Side-chain edits in a nanobody against a bacterial cupin

The target was a bacterial cupin type-2 domain-containing protein: MSILSIESSFIQIRDYIEYPSLGILSKVLLKDCNCQYTLFCLAEGTKISEHTANRNAIINVLEGEGLLILEEKKITLIQGIFAVIPSNAPHSLHAHTNLSFLLTLSANS

The starting binder was a nanobody (VHH) of 122 residues: EVQLVESGGGLVQPGGSLRLSCAASGFPVFDFAMSWVRQAPGKGLEWIGEISFVGGTKYNPSLKSLVTISRDNSKNTLYLQMNSLRAEDTATYYCTAKQSYEFNGRKPHVYWGQGTTVTVSS

Folding the sequences together gives this model.
């Protein structure tokens, strides 16, 4: 179930940021048949192991610091970073501090 | 408590198709990578493939053309579709799950189901 509905126009995402004592807390903000928008909140020290997604993914960093390894490229995650991860591209992510970002999954073409 | 329950096994003729299911409970499926592993009688474990928490799949190259892994997050269920089954596909099929992340260098625990048996026989 998403936080937003078709009759809702906006939220302040920062009001939903909440860090677990360890690991990941995620909240689906909006989902339709083509896209899913999920808020991810990672505790400091969390590492998401290398994997792929079956959709294109976009990361928008809201707060904190971390590292995204996308294939062989190292991308420092800080507030304002907009990173595009193509479907099937291997990537991993490490939270150096408490780190929050919006994850958008969208259908290919 | 994390639980994985496989179903859909049984007797099938060579050349047939079968879809196995793994019902997951006790955790949000979105946090877990899930996989299928099989063990033929008297043999070791053979990894079939895995699906990431965001739907990316990876397969054993020798089985890639014969199997498809999918998941339905609304039902917390993992599927294994198998086609063109052969006698050597006779095995107990296990569903596994582990968290997609680690903390303080600790490897995530791997959870196993009890398995479902597939017999391919004339």
């Amino acid at each position: 179930m998403s936080i937003l509905s078709i009759e809702s126009s906006f939220i302040q995402i920062r009001d939903y940021i909440e860090y677990p004592s360890l690991g990941i807390l995620s909240k689906v903000l909006l989902k339709d048949c083509n896209c899913q928008y999920t808020l991810f909140c990672l505790a400091e020290g969390t590492k998401i192991s290398e994997h792929t997604a079956n959709r294109n993914a976009i990361i928008n960093v809201l707060e904190g610091e971390g590292l995204l390894i996308l294939e062989e490229k190292k991308i420092t995650l800080i507030q304002g970073i907009f990173a595009v991860i193509p479907s099937n591209a291997p990537h991993s992510l490490h939270a150096h501090t408490n780190l929050s970002f919006l994850l958008t999954l969208s259908a290919n073409s | 408590e994390v639980q994985l329950v496989e179903s859909g096994g049984g007797l099938v003729q060579p050349g047939g198709s079968l879809r196995l299911s793994c019902a997951a409970s006790g955790f949000p499926v979105f946090d877990f990578a899930m996989s299928w592993v099989r063990q033929a009688p008297g043999k070791g474990l053979e990894w079939i493939g895995e699906i990431s928490f965001v739907g990316g799949t990876k397969y054993n190259p020798s089985l890639k053309s014969l199997v498809t892994i999918s998941r339905d997050n609304s039902k917390n269920t993992l599927y294994l579709q198998m086609n063109s089954l052969r006698a050597e596909d006779t095995a107990t099929y296990y569903c596994t799950a582990k968290q997609s992340y680690e903390f303080n260098g600790r490897k995530p625990h791997v959870y196993w189901g009890q398995g479902t048996t597939v017999t391919v026989s004339s």

Numbering is sequential along each chain, with no antibody scheme. The site centred on the target's strand and loop from G45 to N54, together with L22 to I24 and F40. The binder's CDR3 loop made backbone hydrogen bonds with target K47 and S49, CDR2 lay along target H51 to N54, and CDR1 reached target F40. All structures and binding effects here were computed rather than measured, and they may be mistaken.

The first mutant carried V54->L in CDR2, where the valine rested on target A53 and shared a backbone hydrogen bond with target N54. What the edit did, basically, was boost predicted binding. Leucine kept both interactions and also reached target H51 and L103, so its extra length probably filled a partly hydrophobic space. This mutant became the reference, the best design so far and the base for further edits.

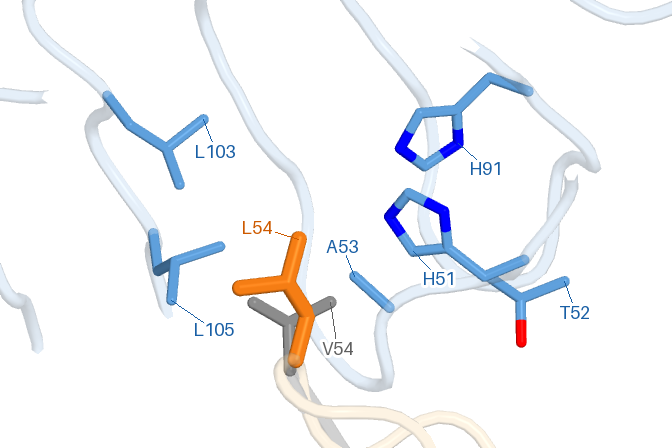
V54->L beside target H51, A53 and L103, with the old side chain gray, the new one orange and target residues blue. Each close-up shows one of several predicted models, with close polar atoms joined by dashes; only those that persist from model to model count as bonds in the text.

S52->Y replaced a CDR2 serine that lay against target H51 and hydrogen-bonded to the backbone of target T52. The mutant's predicted engagement with the target remained about steady. Tyrosine kept the H51 contact but lost the hydrogen bond, a loss its larger surface may have offset. The reference was unchanged.

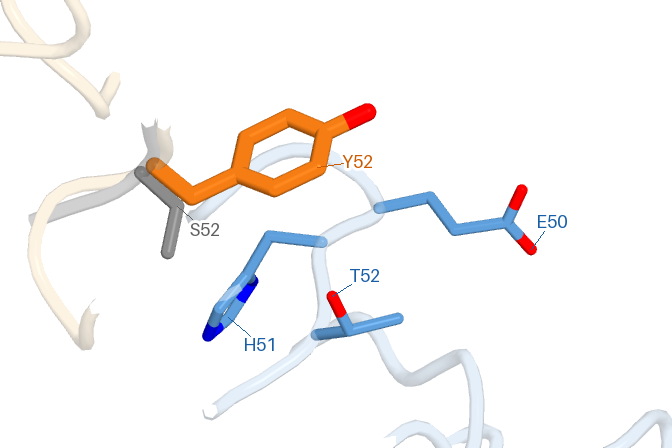
S52->Y beside target E50, H51 and T52.

G55->N + T57->S also altered CDR2. The glycine's backbone hydrogen-bonded to target N54, while the threonine only grazed target T52. Predicted affinity was greatly diminished versus the reference, and the pair was dropped. The mutant could not be placed reliably, so there were no new contacts to interpret. Glycine may allow a backbone shape this loop needs, but neither edit was tried alone.

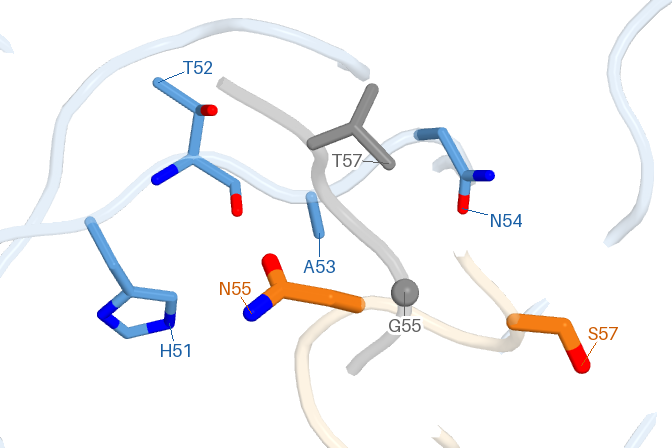
G55->N + T57->S near target H51, T52, A53 and N54.

Y101->M + F103->A removed both aromatic rings from the middle of CDR3. The tyrosine had packed against target G23, I24, T46 and I48, and the phenylalanine against target L22 and G45. Following these edits, modelled binding was sharply reduced, and they were discarded. No dependable pose emerged. Lost packing is a plausible cause, though this mutant could not show which ring mattered.

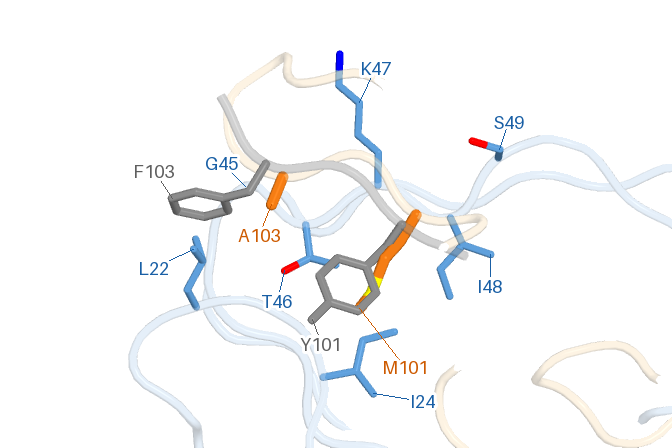
Y101->M + F103->A near target L22, I24, G45, T46 and I48.

E102->Y + F103->E changed a CDR3 glutamate whose backbone paired with that of target K47, along with the phenylalanine over target L22 and G45. The pair was predicted to be very unfavorable for binding and was not kept. Its position on the target was uncertain. A charge beside a leucine could be costly, and so could a bulky ring next to the backbone pairing, but the two effects were not separated.

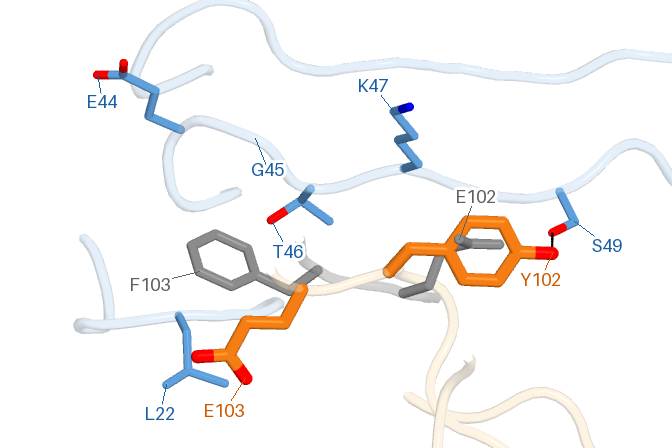
E102->Y + F103->E near target L22, G45 and K47.

F30->I edited CDR1. Although this phenylalanine had packed on target F40 in the starting design, in the reference it only brushed target S26, Q36 and T38. What the edit did was leave predicted binding about as it was. Isoleucine skimmed the same residues plus target V28, suggesting that neither hydrophobic side chain gained much from this mostly polar patch. The reference kept F30.

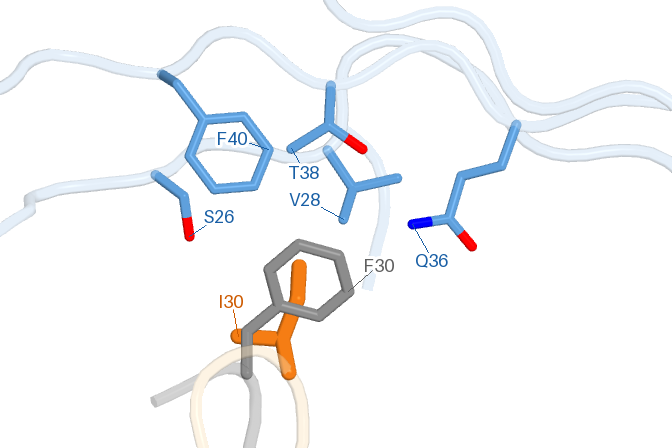
F30->I beside target S26, V28, Q36, T38 and F40.

S52->L + E102->W replaced the CDR2 serine that contacted target H51 and T52 and the CDR3 glutamate paired with target K47. The mutant's computed engagement with the target faded badly, and it was set aside without a trustworthy pose. The serine's hydrogen bond had been dispensable in the tyrosine mutant, so its loss alone is an unlikely explanation. Either the branched leucine or the large tryptophan may have fitted poorly.

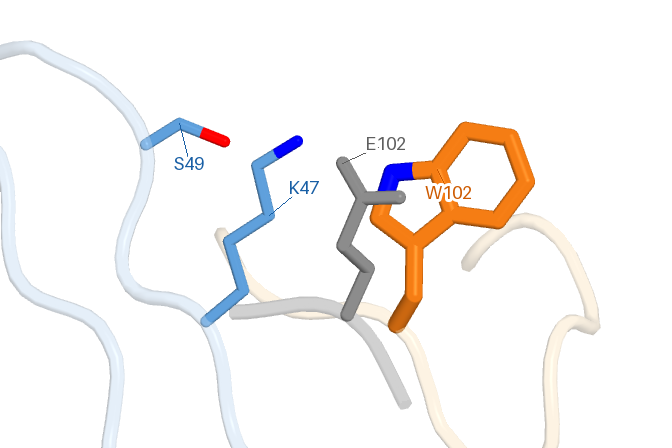
E102->W near target K47 and S49, with the mutant laid onto the reference's pose.

D31->W + L54->S combined an edit to a CDR1 aspartate that grazed target I24 with one to the CDR2 leucine resting on target H51, A53 and L103. Expected affinity fell far below that of the reference, which stayed in place. The model settled on no reliable arrangement. Small, polar serine would probably forfeit the leucine's packing, although the tryptophan may also have contributed.

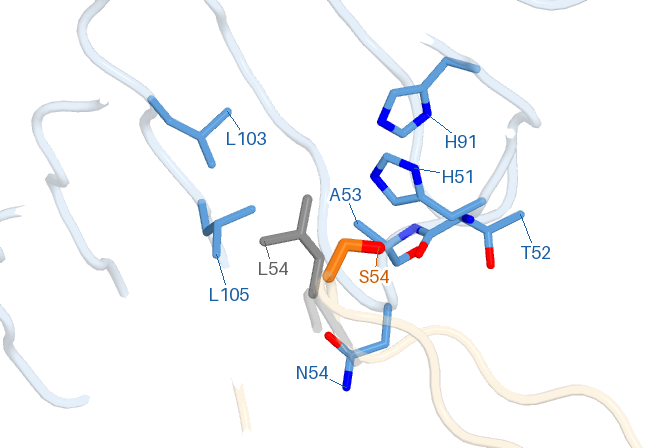
L54->S near target H51, A53 and L103, with the mutant laid onto the reference's pose.

Y101->L changed only the CDR3 tyrosine that spanned target G23, I24, T46 and I48. Following this edit, predicted binding was greatly reduced, so the tyrosine stayed. Although the mutant's contacts could not be trusted, the loss here belonged to a single position. Hydrophobic character was apparently not enough, perhaps because leucine lacks the reach and flat face of the ring.

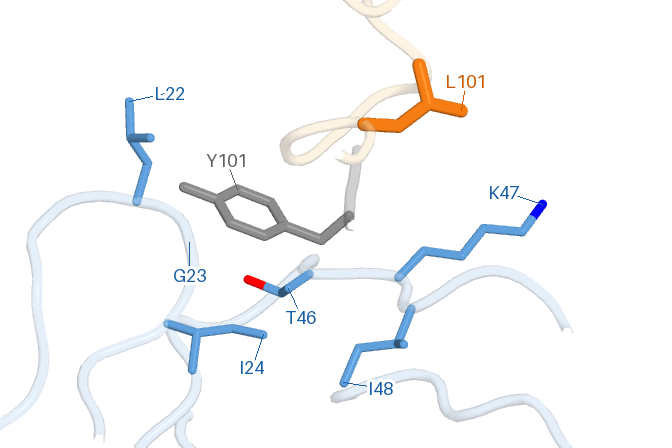
Y101->L near target G23, I24, T46 and I48, with the mutant laid onto the reference's pose.

F53->V + G56->Y returned to CDR2, where the phenylalanine nestled against target F40, I48 and H51 and the glycine made a backbone hydrogen bond with target T52. The combination was computed to be strongly unfavorable for binding and was dropped. No convincing complex formed in the model. Valine may have underfilled the ring's space, or tyrosine may have crowded the closely approaching backbones.

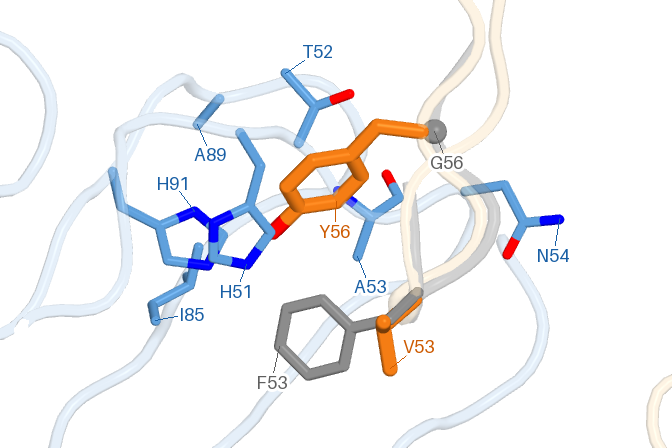
F53->V + G56->Y near target H51, T52, A53 and N54, with the mutant laid onto the reference's pose.

F30->N + D31->L changed neighbouring CDR1 residues, the first lightly touching target S26, Q36 and T38 and the second target I24. What the pair did was boost predicted binding by a large margin. Binder N30 hydrogen-bonded to target S26, and binder L31 packed on target I24. The likely reason is better matched chemistry, polar against polar and hydrophobic against hydrophobic, though neither edit can be credited alone. This mutant became the reference.

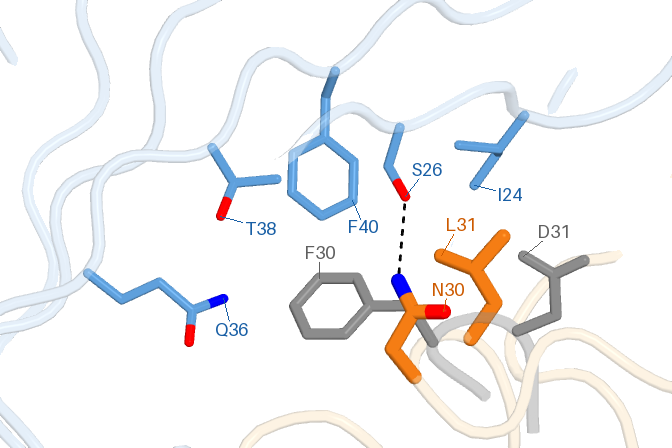
F30->N + D31->L beside target I24, S26, Q36 and T38.

V29->F + N104->P replaced a CDR1 valine with no consistent target contact and a CDR3 asparagine that just reached target G45. The mutant's predicted engagement with the target intensified, and both edits entered the reference. Their own contacts were essentially unchanged and did not explain the gain, but binder R106 now packed on target L22. Proline may have stiffened CDR3 in a helpful shape, although an indirect effect of the phenylalanine is also possible.

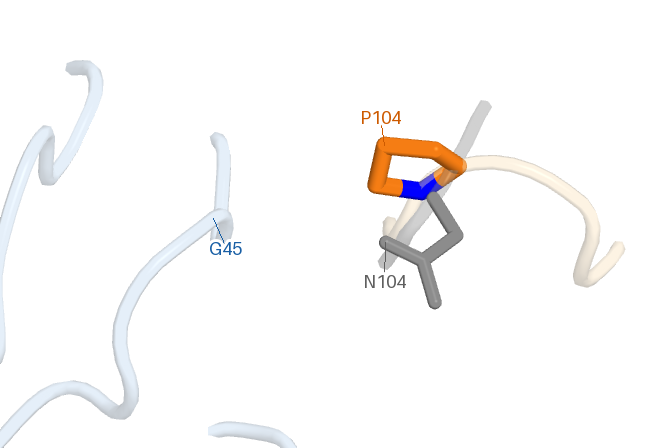
N104->P beside target G45.

Y101->M, this time alone, replaced the tyrosine lying across target G23, I24, T46 and I48. Predicted affinity was diminished versus the reference, and the edit was not kept. Of those partners, methionine held only I24. Binder F103 also lost its packing on target G45, and a new hydrogen bond from binder E102 to target S49 did not compensate. Together with the leucine mutant, this suggested that the ring was needed to bridge the two stretches of target chain.

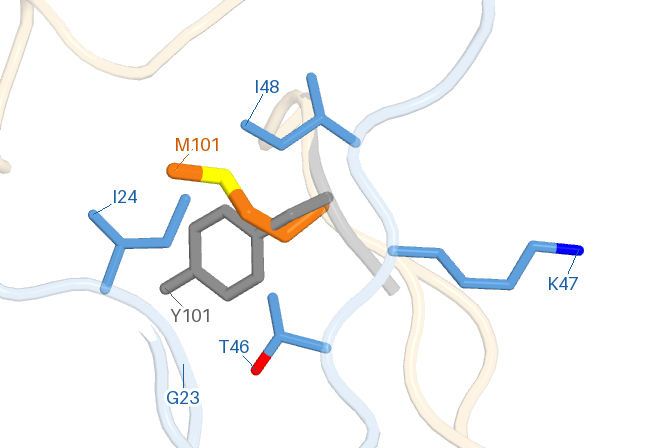
Y101->M beside target G23, I24, T46 and I48.

F53->H altered the CDR2 ring seated against target F40, I48 and H51. Following the edit, computed binding was severely reduced, and the reference kept its phenylalanine. Histidine found no lasting target contact, the binder shifted, and binder F103 came off target G45. This largely hydrophobic patch probably suits a large nonpolar ring better than a smaller, polar one, a reading consistent with the earlier mutant containing valine here.

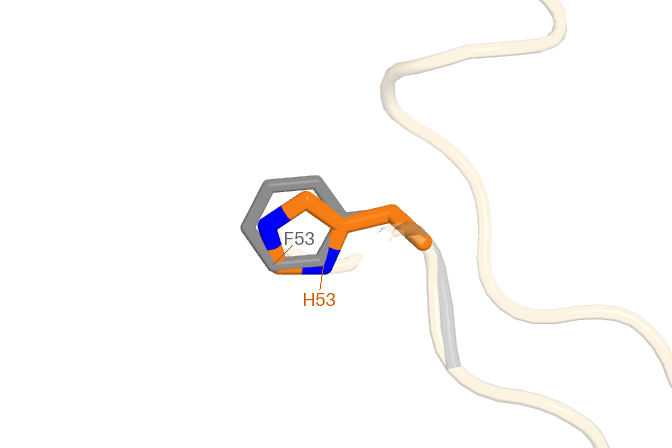
F53->H with the old binder laid onto the new pose and no target residue close enough to draw.

L54->H put histidine in place of the CDR2 leucine that contacted target H51, A53 and L103. The edit was predicted to be unfavorable for binding and was left out. Histidine kept the backbone bond with target N54 and the packing on target A53, but exchanged target H51 and L103 for L105. Like valine, it missed the partners that leucine reached, so leucine's shape and nonpolar surface probably fitted best.

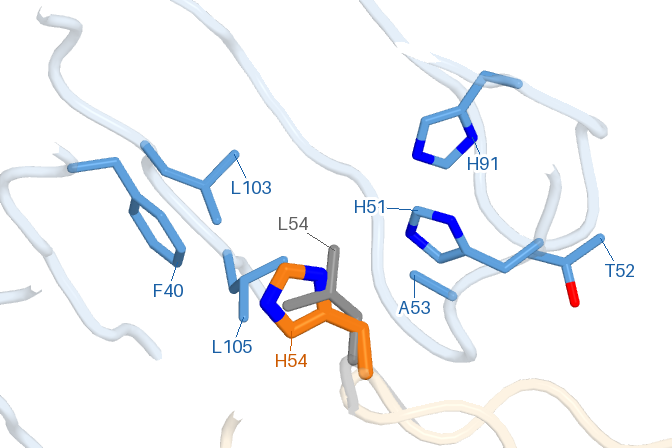
L54->H beside target H51, A53, L103 and L105.

F103->T replaced the CDR3 phenylalanine that covered target L22 and G45. What this edit did was boost predicted binding, making the mutant the reference. Threonine still packed on target L22, while binder P104 settled onto target G45. The smaller side chain may have let the proline move in. Alanine and glutamate at this position had come with other edits and before the proline, so those mutants had not shown that a ring was required.

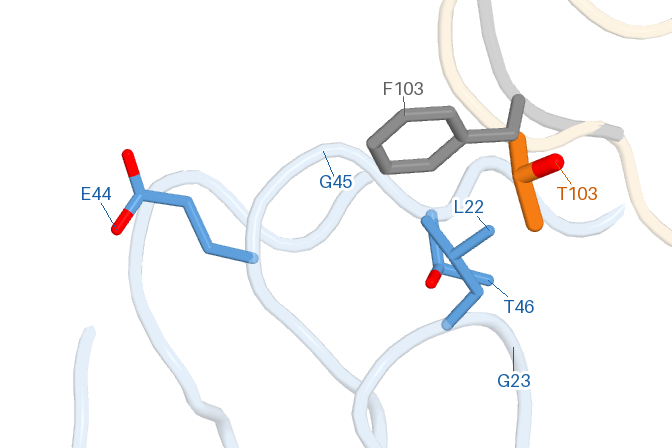
F103->T beside target L22, G23, E44, G45 and T46.

That mutant was the best design overall, with a confidently modelled interface and predicted binding far better than the start's. It carried V29->F + F30->N + D31->L + V54->L + F103->T + N104->P.

Its sequence was: EVQLVESGGGLVQPGGSLRLSCAASGFPFNLFAMSWVRQAPGKGLEWIGEISFLGGTKYNPSLKSLVTISRDNSKNTLYLQMNSLRAEDTATYYCTAKQSYETPGRKPHVYWGQGTTVTVSS

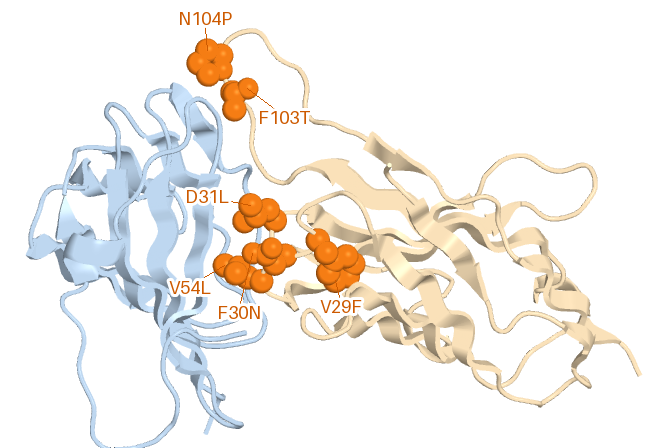
The whole final complex, with the target pale blue, the binder pale orange and side chains that differ from the start as orange spheres.

The predictions favor a binder anchored by aromatic rings, with F53 against target F40, I48 and H51, and Y101 across target G23, I24, T46 and I48. Beside them, they favor leucine at binder position 54, long enough to reach target H51 and L103. Backbone hydrogen bonds run from binder L54, G56, S100 and E102 to target N54, T52, S49 and K47, respectively, and are probably worth preserving.

Around that core, the predictions favor the CDR1 pairing of a polar N30 facing target S26 with a hydrophobic L31 facing target I24. In CDR3 they favor a compact T103 next to P104, which together with R106 cover target L22 and G45. Binder position 52 accepts serine or tyrosine. The predictions argue against histidine at binder position 53 or 54 and against leucine or methionine at 101. Replacing binder G55 or G56, or putting a large ring at 102, also looks risky, though that evidence came only from paired edits.